Q: The target is an SRPBCC family protein from Paradevosia shaoguanensis.

Target sequence: MSEKPDFVVETYIRTTPKALWDALVNPDKTELYYYGGRVTSDFKVGSRYWFPDDKGGVMLDGEIVEIVPEKRLVTTFLAAWAPDKPATRVAYDIAPMGDVCKLTITHYEYEKAAPGVVGGWQLILAGLKTYLETGKPLNVPMPA

Starting minibinder: SAEEMLAWIRRLHREGRLMIVGMSVKEEDGREIVYAFLMYQKNGRNRAVAVRVTLDDFEAALR

A: Every structure and outcome here is a model's prediction rather than a measurement.

Q: In the binder, glutamine 41 to isoleucine and valine 49 to methionine: good idea or bad idea?

A: Bad idea; predicted binding drops. On strand 2, Ile41 trades glutamine's hydrogen bond to the target's Val140 backbone for packing against Met142. On strand 3, Met49 keeps target Lys55 but loses Asp53. Either loss could matter. The starting design remains the template.

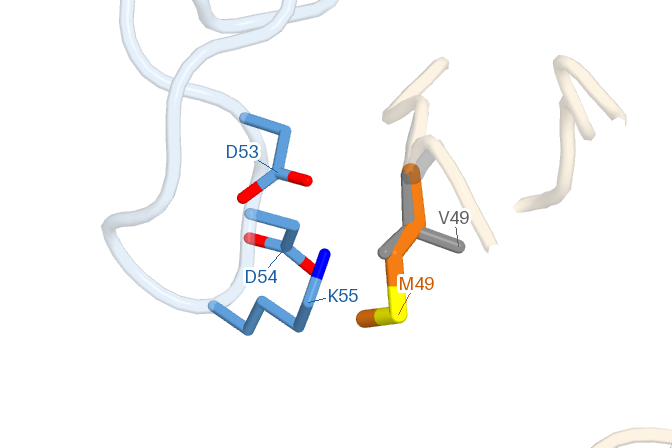
Valine 49 to methionine near target Asp53, Asp54 and Lys55, with the old side chain gray, the new orange and the target blue. Throughout, dashed lines are the polar contacts of just the one model drawn; a bond that most other predictions lack is treated as absent in the text.

Q: Is glutamine 41 to asparagine, with glycine 44 to glutamine, an upgrade?

A: Yes, a predicted upgrade, and the new template. Asn41 keeps the bond to target Val140 and adds hydrogen bonds to Asn139 and the Met142 backbone. In the binder's loop, Gln44 gives up glycine's backbone bond to Asn139. The shorter amide at 41 plausibly fits this target loop better, though neither mutation appears alone.

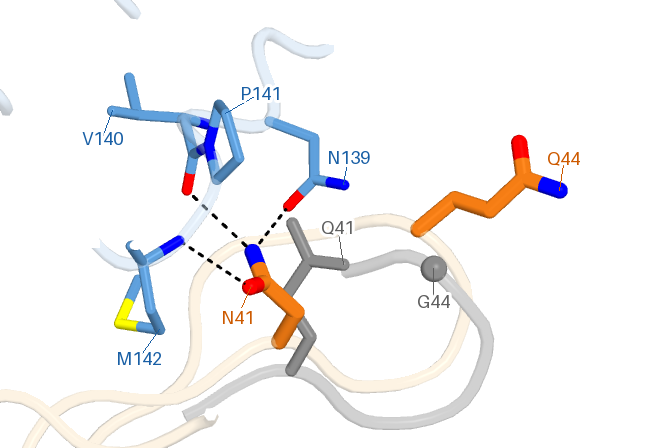
Glutamine 41 to asparagine and glycine 44 to glutamine, beside target Asn139 through Met142.

Q: True or false: methionine 23 to tyrosine with lysine 26 to asparagine strengthens binding.

A: False; predicted binding is essentially unchanged, so the template stays. Both sit on strand 1. Position 23 only grazes the target either way, and Asn26 loses lysine's salt bridge to target Asp84, which suggests that bridge is dispensable.

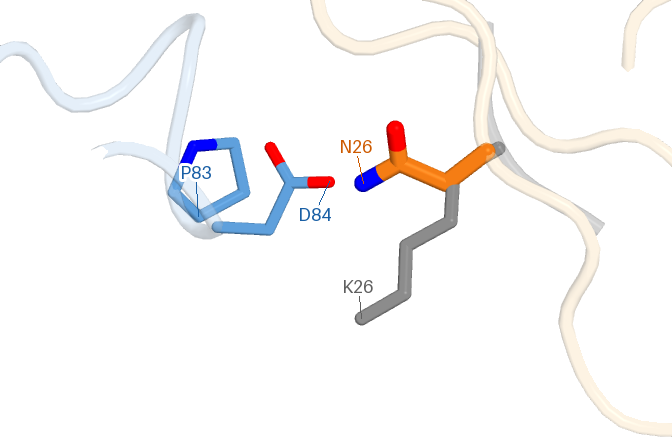
Lysine 26 to asparagine near target Pro83 and Asp84.

Q: Lysine 26 to glutamine and glutamine 44 to arginine: good idea or bad?

A: Bad; predicted binding falls sharply. Gln26 leaves target Asp84 for Lys85 and Pro115, while Arg44 stays peripheral. The binder shifts, and its Ser24 and Phe37 lose target Trp81. Since losing the salt bridge was tolerated before, that shift seems the likelier cause.

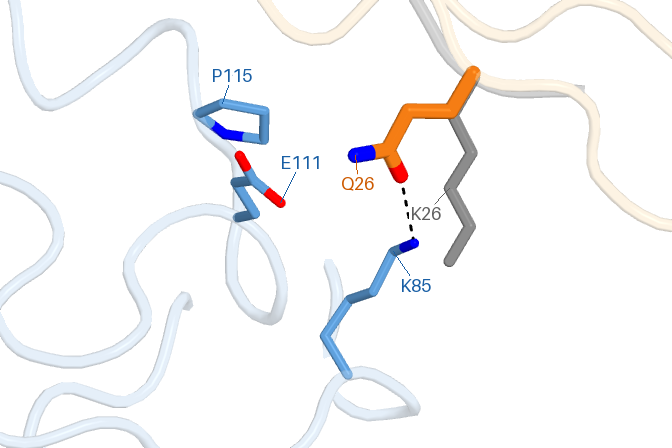
Lysine 26 to glutamine near target Lys85, Glu111 and Pro115, with the old binder overlaid on the new pose.

Q: Is asparagine 46 to lysine, with arginine 47 to lysine, an upgrade?

A: No, a predicted downgrade. On strand 3, Lys46 loses asparagine's hydrogen bonds to target Asn139 and Val140, and Lys47 loses the salt bridge to Asp54. Lysine keeps arginine's charge but apparently not its bonding geometry.

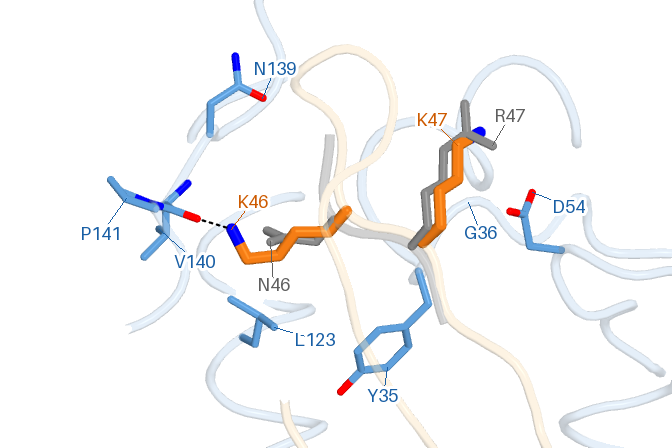
Asparagine 46 and arginine 47 to lysines, near target Gly36, Asp54, Asn139 and Val140.

Q: True or false: phenylalanine 37 to leucine with arginine 45 to isoleucine strengthens binding.

A: True, predicted binding improves, and this becomes the template. Leu37, on strand 2, keeps target Met59 and Trp81 but loses Tyr35. Ile45, on strand 3, packs against target Glu31 and Pro137, and the salt bridge to Glu31 passes from binder Arg45 to Arg47. That handover may let a nonpolar residue sit at 45 without sacrificing the charge pairing.

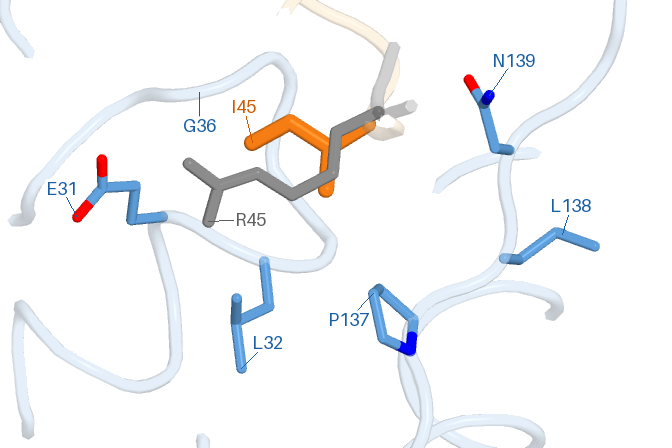
Arginine 45 to isoleucine near target Glu31, Leu32 and Pro137.

Q: Leucine 37 to isoleucine, isoleucine 45 to glutamine and alanine 50 to valine: good idea or bad?

A: Neither, really. Predicted binding holds steady, and the template stays. Ile37 keeps leucine's partners, Gln45 rests on target Leu32 and Pro137, and Val50 on strand 3 adds packing against Met59, Ala80 and Trp81. Binder Arg47 loses its bridge to target Glu31, so gains and losses may cancel.

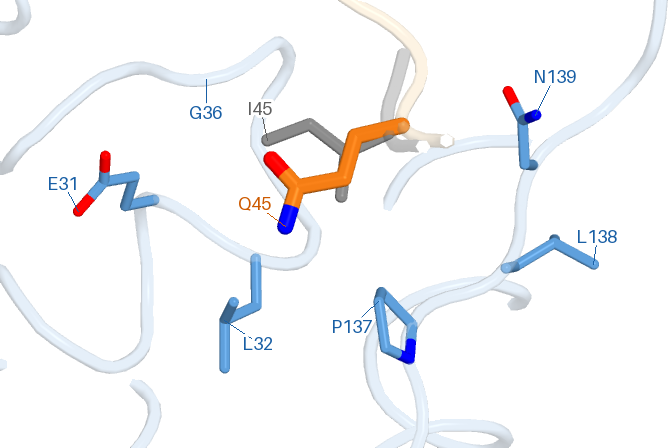
Isoleucine 45 to glutamine near target Glu31, Leu32 and Pro137.

Q: Is methionine 23 to glycine, with asparagine 41 to glutamate, an upgrade?

A: No, the prediction is a downgrade. Glu41 loses the hydrogen bonds to target Asn139 and Val140, perhaps because a carboxylate cannot donate them as an amide can. Gly23 changes little at the interface, though glycine may loosen the strand.

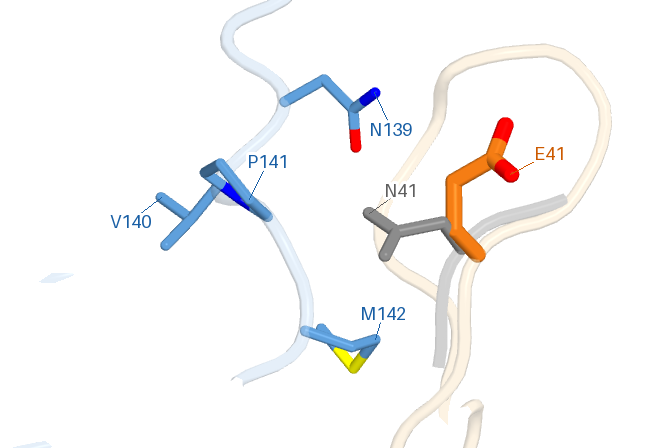
Asparagine 41 to glutamate beside target Asn139 through Met142.

Q: True or false: arginine 17 to valine, leucine 18 to alanine and methionine 19 to phenylalanine strengthen binding.

A: False; predicted binding weakens. Loop positions 17 and 18 only brush target Met142 to begin with. On strand 1, Phe19 loses methionine's packing against target Pro143, possibly because a rigid ring adapts less readily.

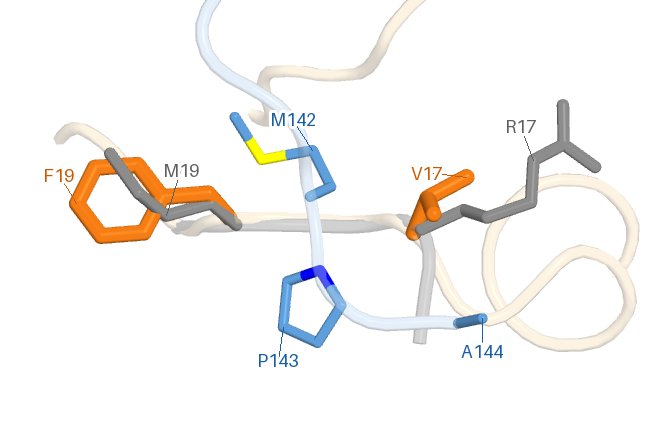
Methionine 19 to phenylalanine and arginine 17 to valine, near target Met142, Pro143 and Ala144.

Q: Methionine 39 to glutamine and asparagine 41 to arginine: good idea or bad?

A: Bad; expected binding drops. Gln39 on strand 2 still touches target Tyr35 and Met142 but loses Leu123, and puts a polar group in a hydrophobic patch. Arg41 keeps the bond to target Asn139 but loses the one to Val140, as in the other weaker variants mutated at 41.

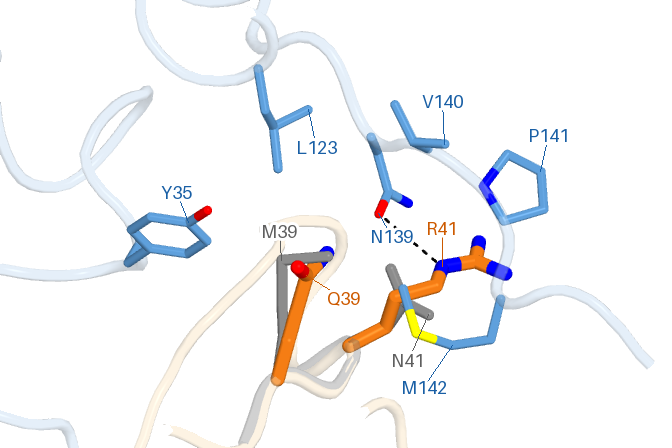
Asparagine 41 to arginine and methionine 39 to glutamine, near target Tyr35, Leu123 and Asn139 through Met142.

Q: Is arginine 17 to phenylalanine, with asparagine 46 to methionine, an upgrade?

A: No, a large predicted downgrade. Phe17 gains packing on target Met142, and Met46 reaches Leu123 and Leu138. But methionine, like lysine earlier, loses the hydrogen bond to the target's Val140 backbone, and extra hydrophobic contact seems a poor substitute. Binder Met19 also loses target Pro143.

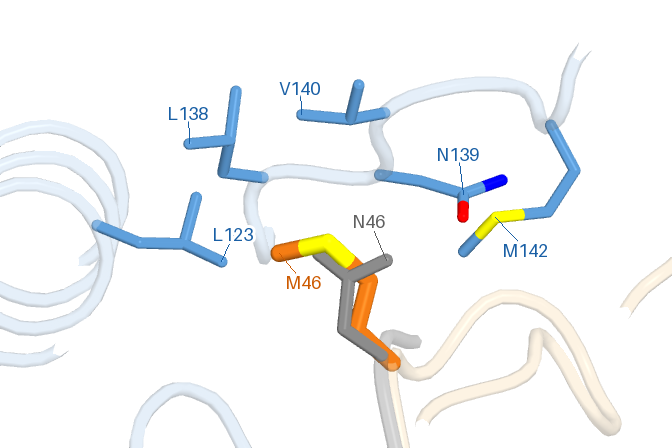
Asparagine 46 to methionine near target Leu123, Leu138, Asn139 and Val140.

Q: True or false: tyrosine 40 to glutamate with valine 49 to isoleucine strengthens binding.

A: False; computed binding gets weaker. Ile49 keeps valine's contacts. On strand 2, Glu40 loses tyrosine's hydrogen bond and packing with target Asp54, and binder Ala48 loses its backbone bond to the same residue. Repulsion between the acids may contribute.

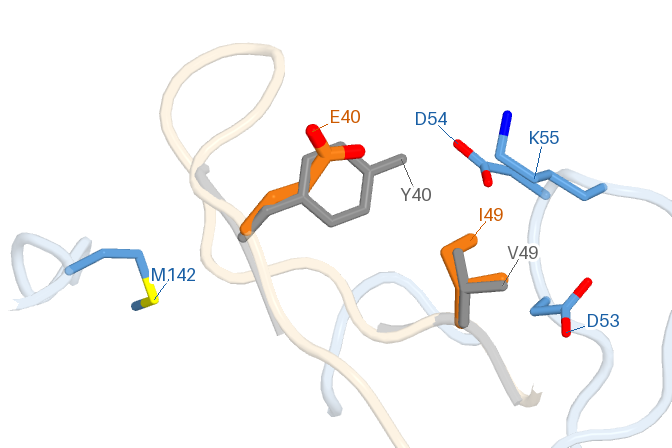
Valine 49 to isoleucine and tyrosine 40 to glutamate, near target Asp53, Asp54, Lys55 and Met142.

Q: Methionine 5 to leucine and tyrosine 35 to phenylalanine: good idea or bad?

A: Neither; predicted binding barely moves, and the template stays. Leu5 on helix 1 largely withdraws from target Lys55. Phe35 on strand 2 packs against target Trp81 and Pro83 as tyrosine does, so the hydroxyl looks unnecessary.

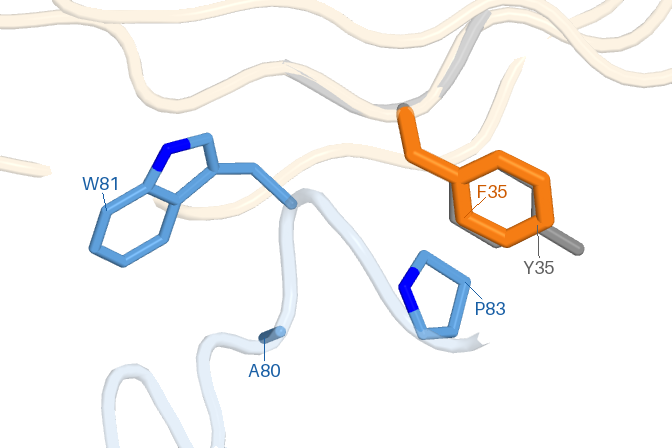
Tyrosine 35 to phenylalanine near target Ala80, Trp81 and Pro83.

Q: Is serine 24 to threonine, with valine 34 to alanine and methionine 39 to leucine, an upgrade?

A: Yes, a predicted upgrade, and all three enter the template. Thr24 keeps serine's bond to the target's Trp81 backbone, and threonine generally suits strands. Position 34 on strand 2 has no lasting target contact either way. Leu39 keeps target Tyr35 and Met142 but loses Leu123, while binder Leu37 gains target Tyr35. The contacts don't single out a cause.

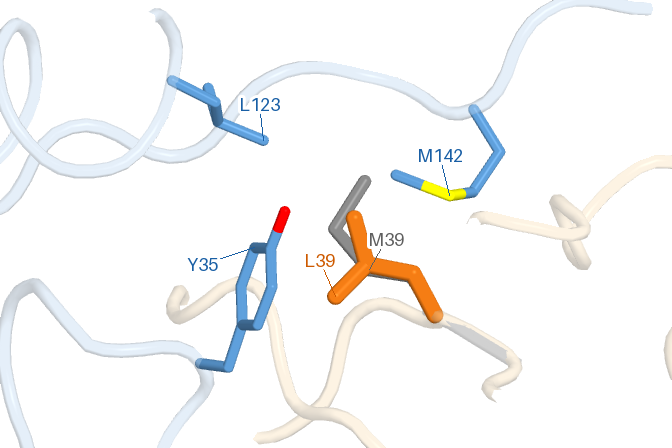
Methionine 39 to leucine near target Tyr35, Leu123 and Met142.

Q: True or false: leucine 37 to alanine, leucine 39 to methionine and arginine 47 to tyrosine strengthen binding.

A: False; predicted binding is much weaker. Met39 regains target Leu123, but little Ala37 loses Tyr35 and Met59. Tyr47 replaces the salt bridges to target Glu31 and Asp54 with a hydrogen bond to Glu31. Lost bulk and lost charge probably both count.

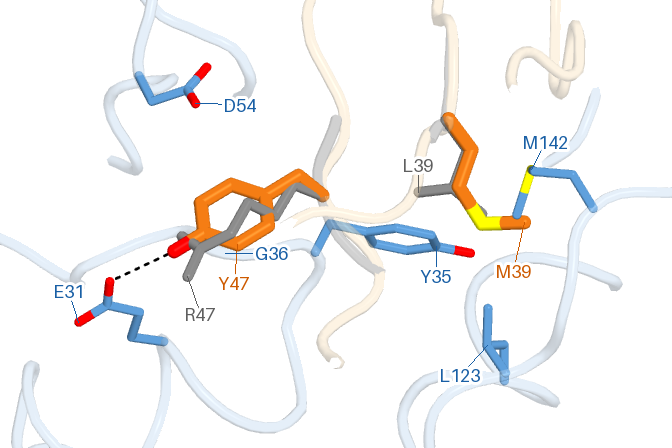
Arginine 47 to tyrosine and leucine 39 to methionine, near target Glu31, Tyr35, Asp54, Leu123 and Met142.

Q: Methionine 23 to tryptophan, leucine 39 to tyrosine and alanine 50 to glycine: good idea or bad?

A: Bad; predicted binding drops steeply. Trp23 stays marginal, Tyr39 adds target Leu123, and Gly50 keeps the backbone bond to Asp53. Binder Leu37 loses target Tyr35, and binder Arg47 its bridge to Glu31. Crowding at 39 or flexibility at 50 is possible, but the contacts don't explain so large a fall.

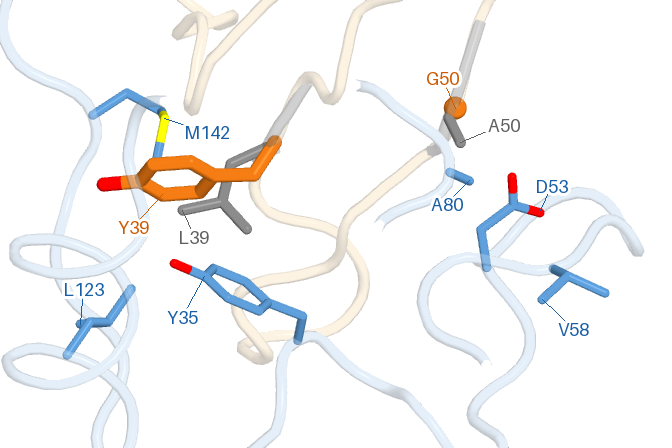
Leucine 39 to tyrosine and alanine 50 to glycine, near target Tyr35, Asp53, Leu123 and Met142.

Q: Is leucine 18 to glutamine, with tyrosine 35 to leucine, an upgrade?

A: No, a predicted downgrade. Gln18 remains at the fringe, and Leu35 still meets target Trp81 and Pro83. Since phenylalanine was tolerated, a flat ring may cover them better. Binder Asn41 also loses its packing against target Met142.

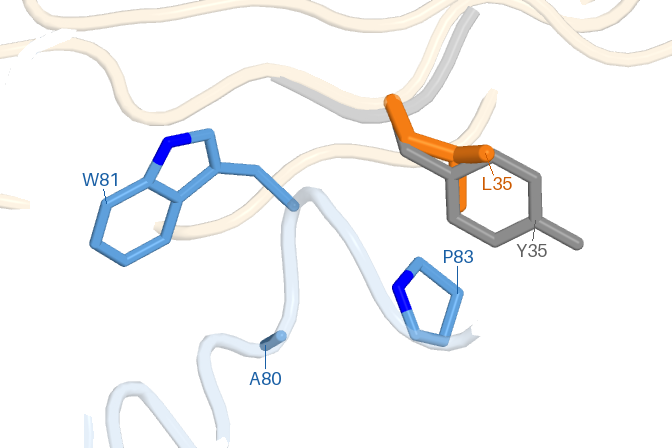
Tyrosine 35 to leucine near target Ala80, Trp81 and Pro83.

Q: Which design comes out best?

A: The template carrying Thr24, Ala34, Leu37, Leu39, Asn41, Gln44 and Ile45. It is predicted to bind far better than the start, with a confidently modelled interface.

Final sequence: SAEEMLAWIRRLHREGRLMIVGMTVKEEDGREIAYALLLYNKNQINRAVAVRVTLDDFEAALR

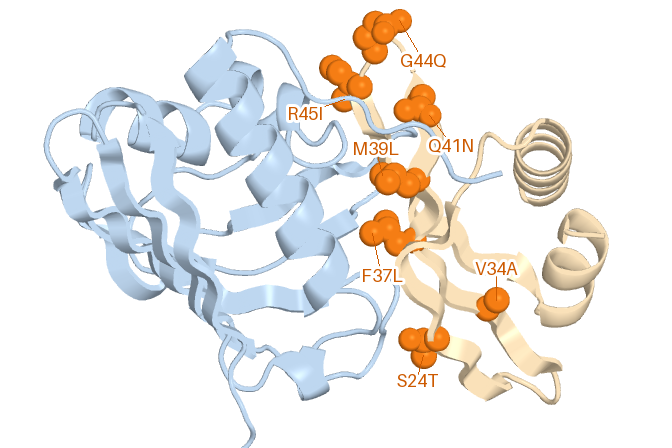
The final complex, with the target pale blue, the binder pale orange and the mutated side chains as orange spheres.

Q: What does this target want from a binder?

A: The predictions favor a binder whose strand 3 makes backbone bonds to target Tyr35, Gly36, Asp53 and Asp54. Around it, they favor asparagines at 41 and 46 for the target's Asn139 and Val140, arginine at 47 for Glu31 and Asp54, and tyrosine at 40 for Asp54. Packing is best served by an aromatic ring at 35 against target Trp81 and Pro83, leucine-sized hydrophobic residues at 37 and 39 around target Tyr35, and methionine at 19 against Pro143. The best design also has threonine at 24, isoleucine at 45 and valine at 49.

Because mutations came in groups, each preference is an inference. The predictions disfavor long or charged replacements for the two asparagines, an acid at 40, alanine at 37, and trading hydrogen bonds or Arg47's charge for extra bulk.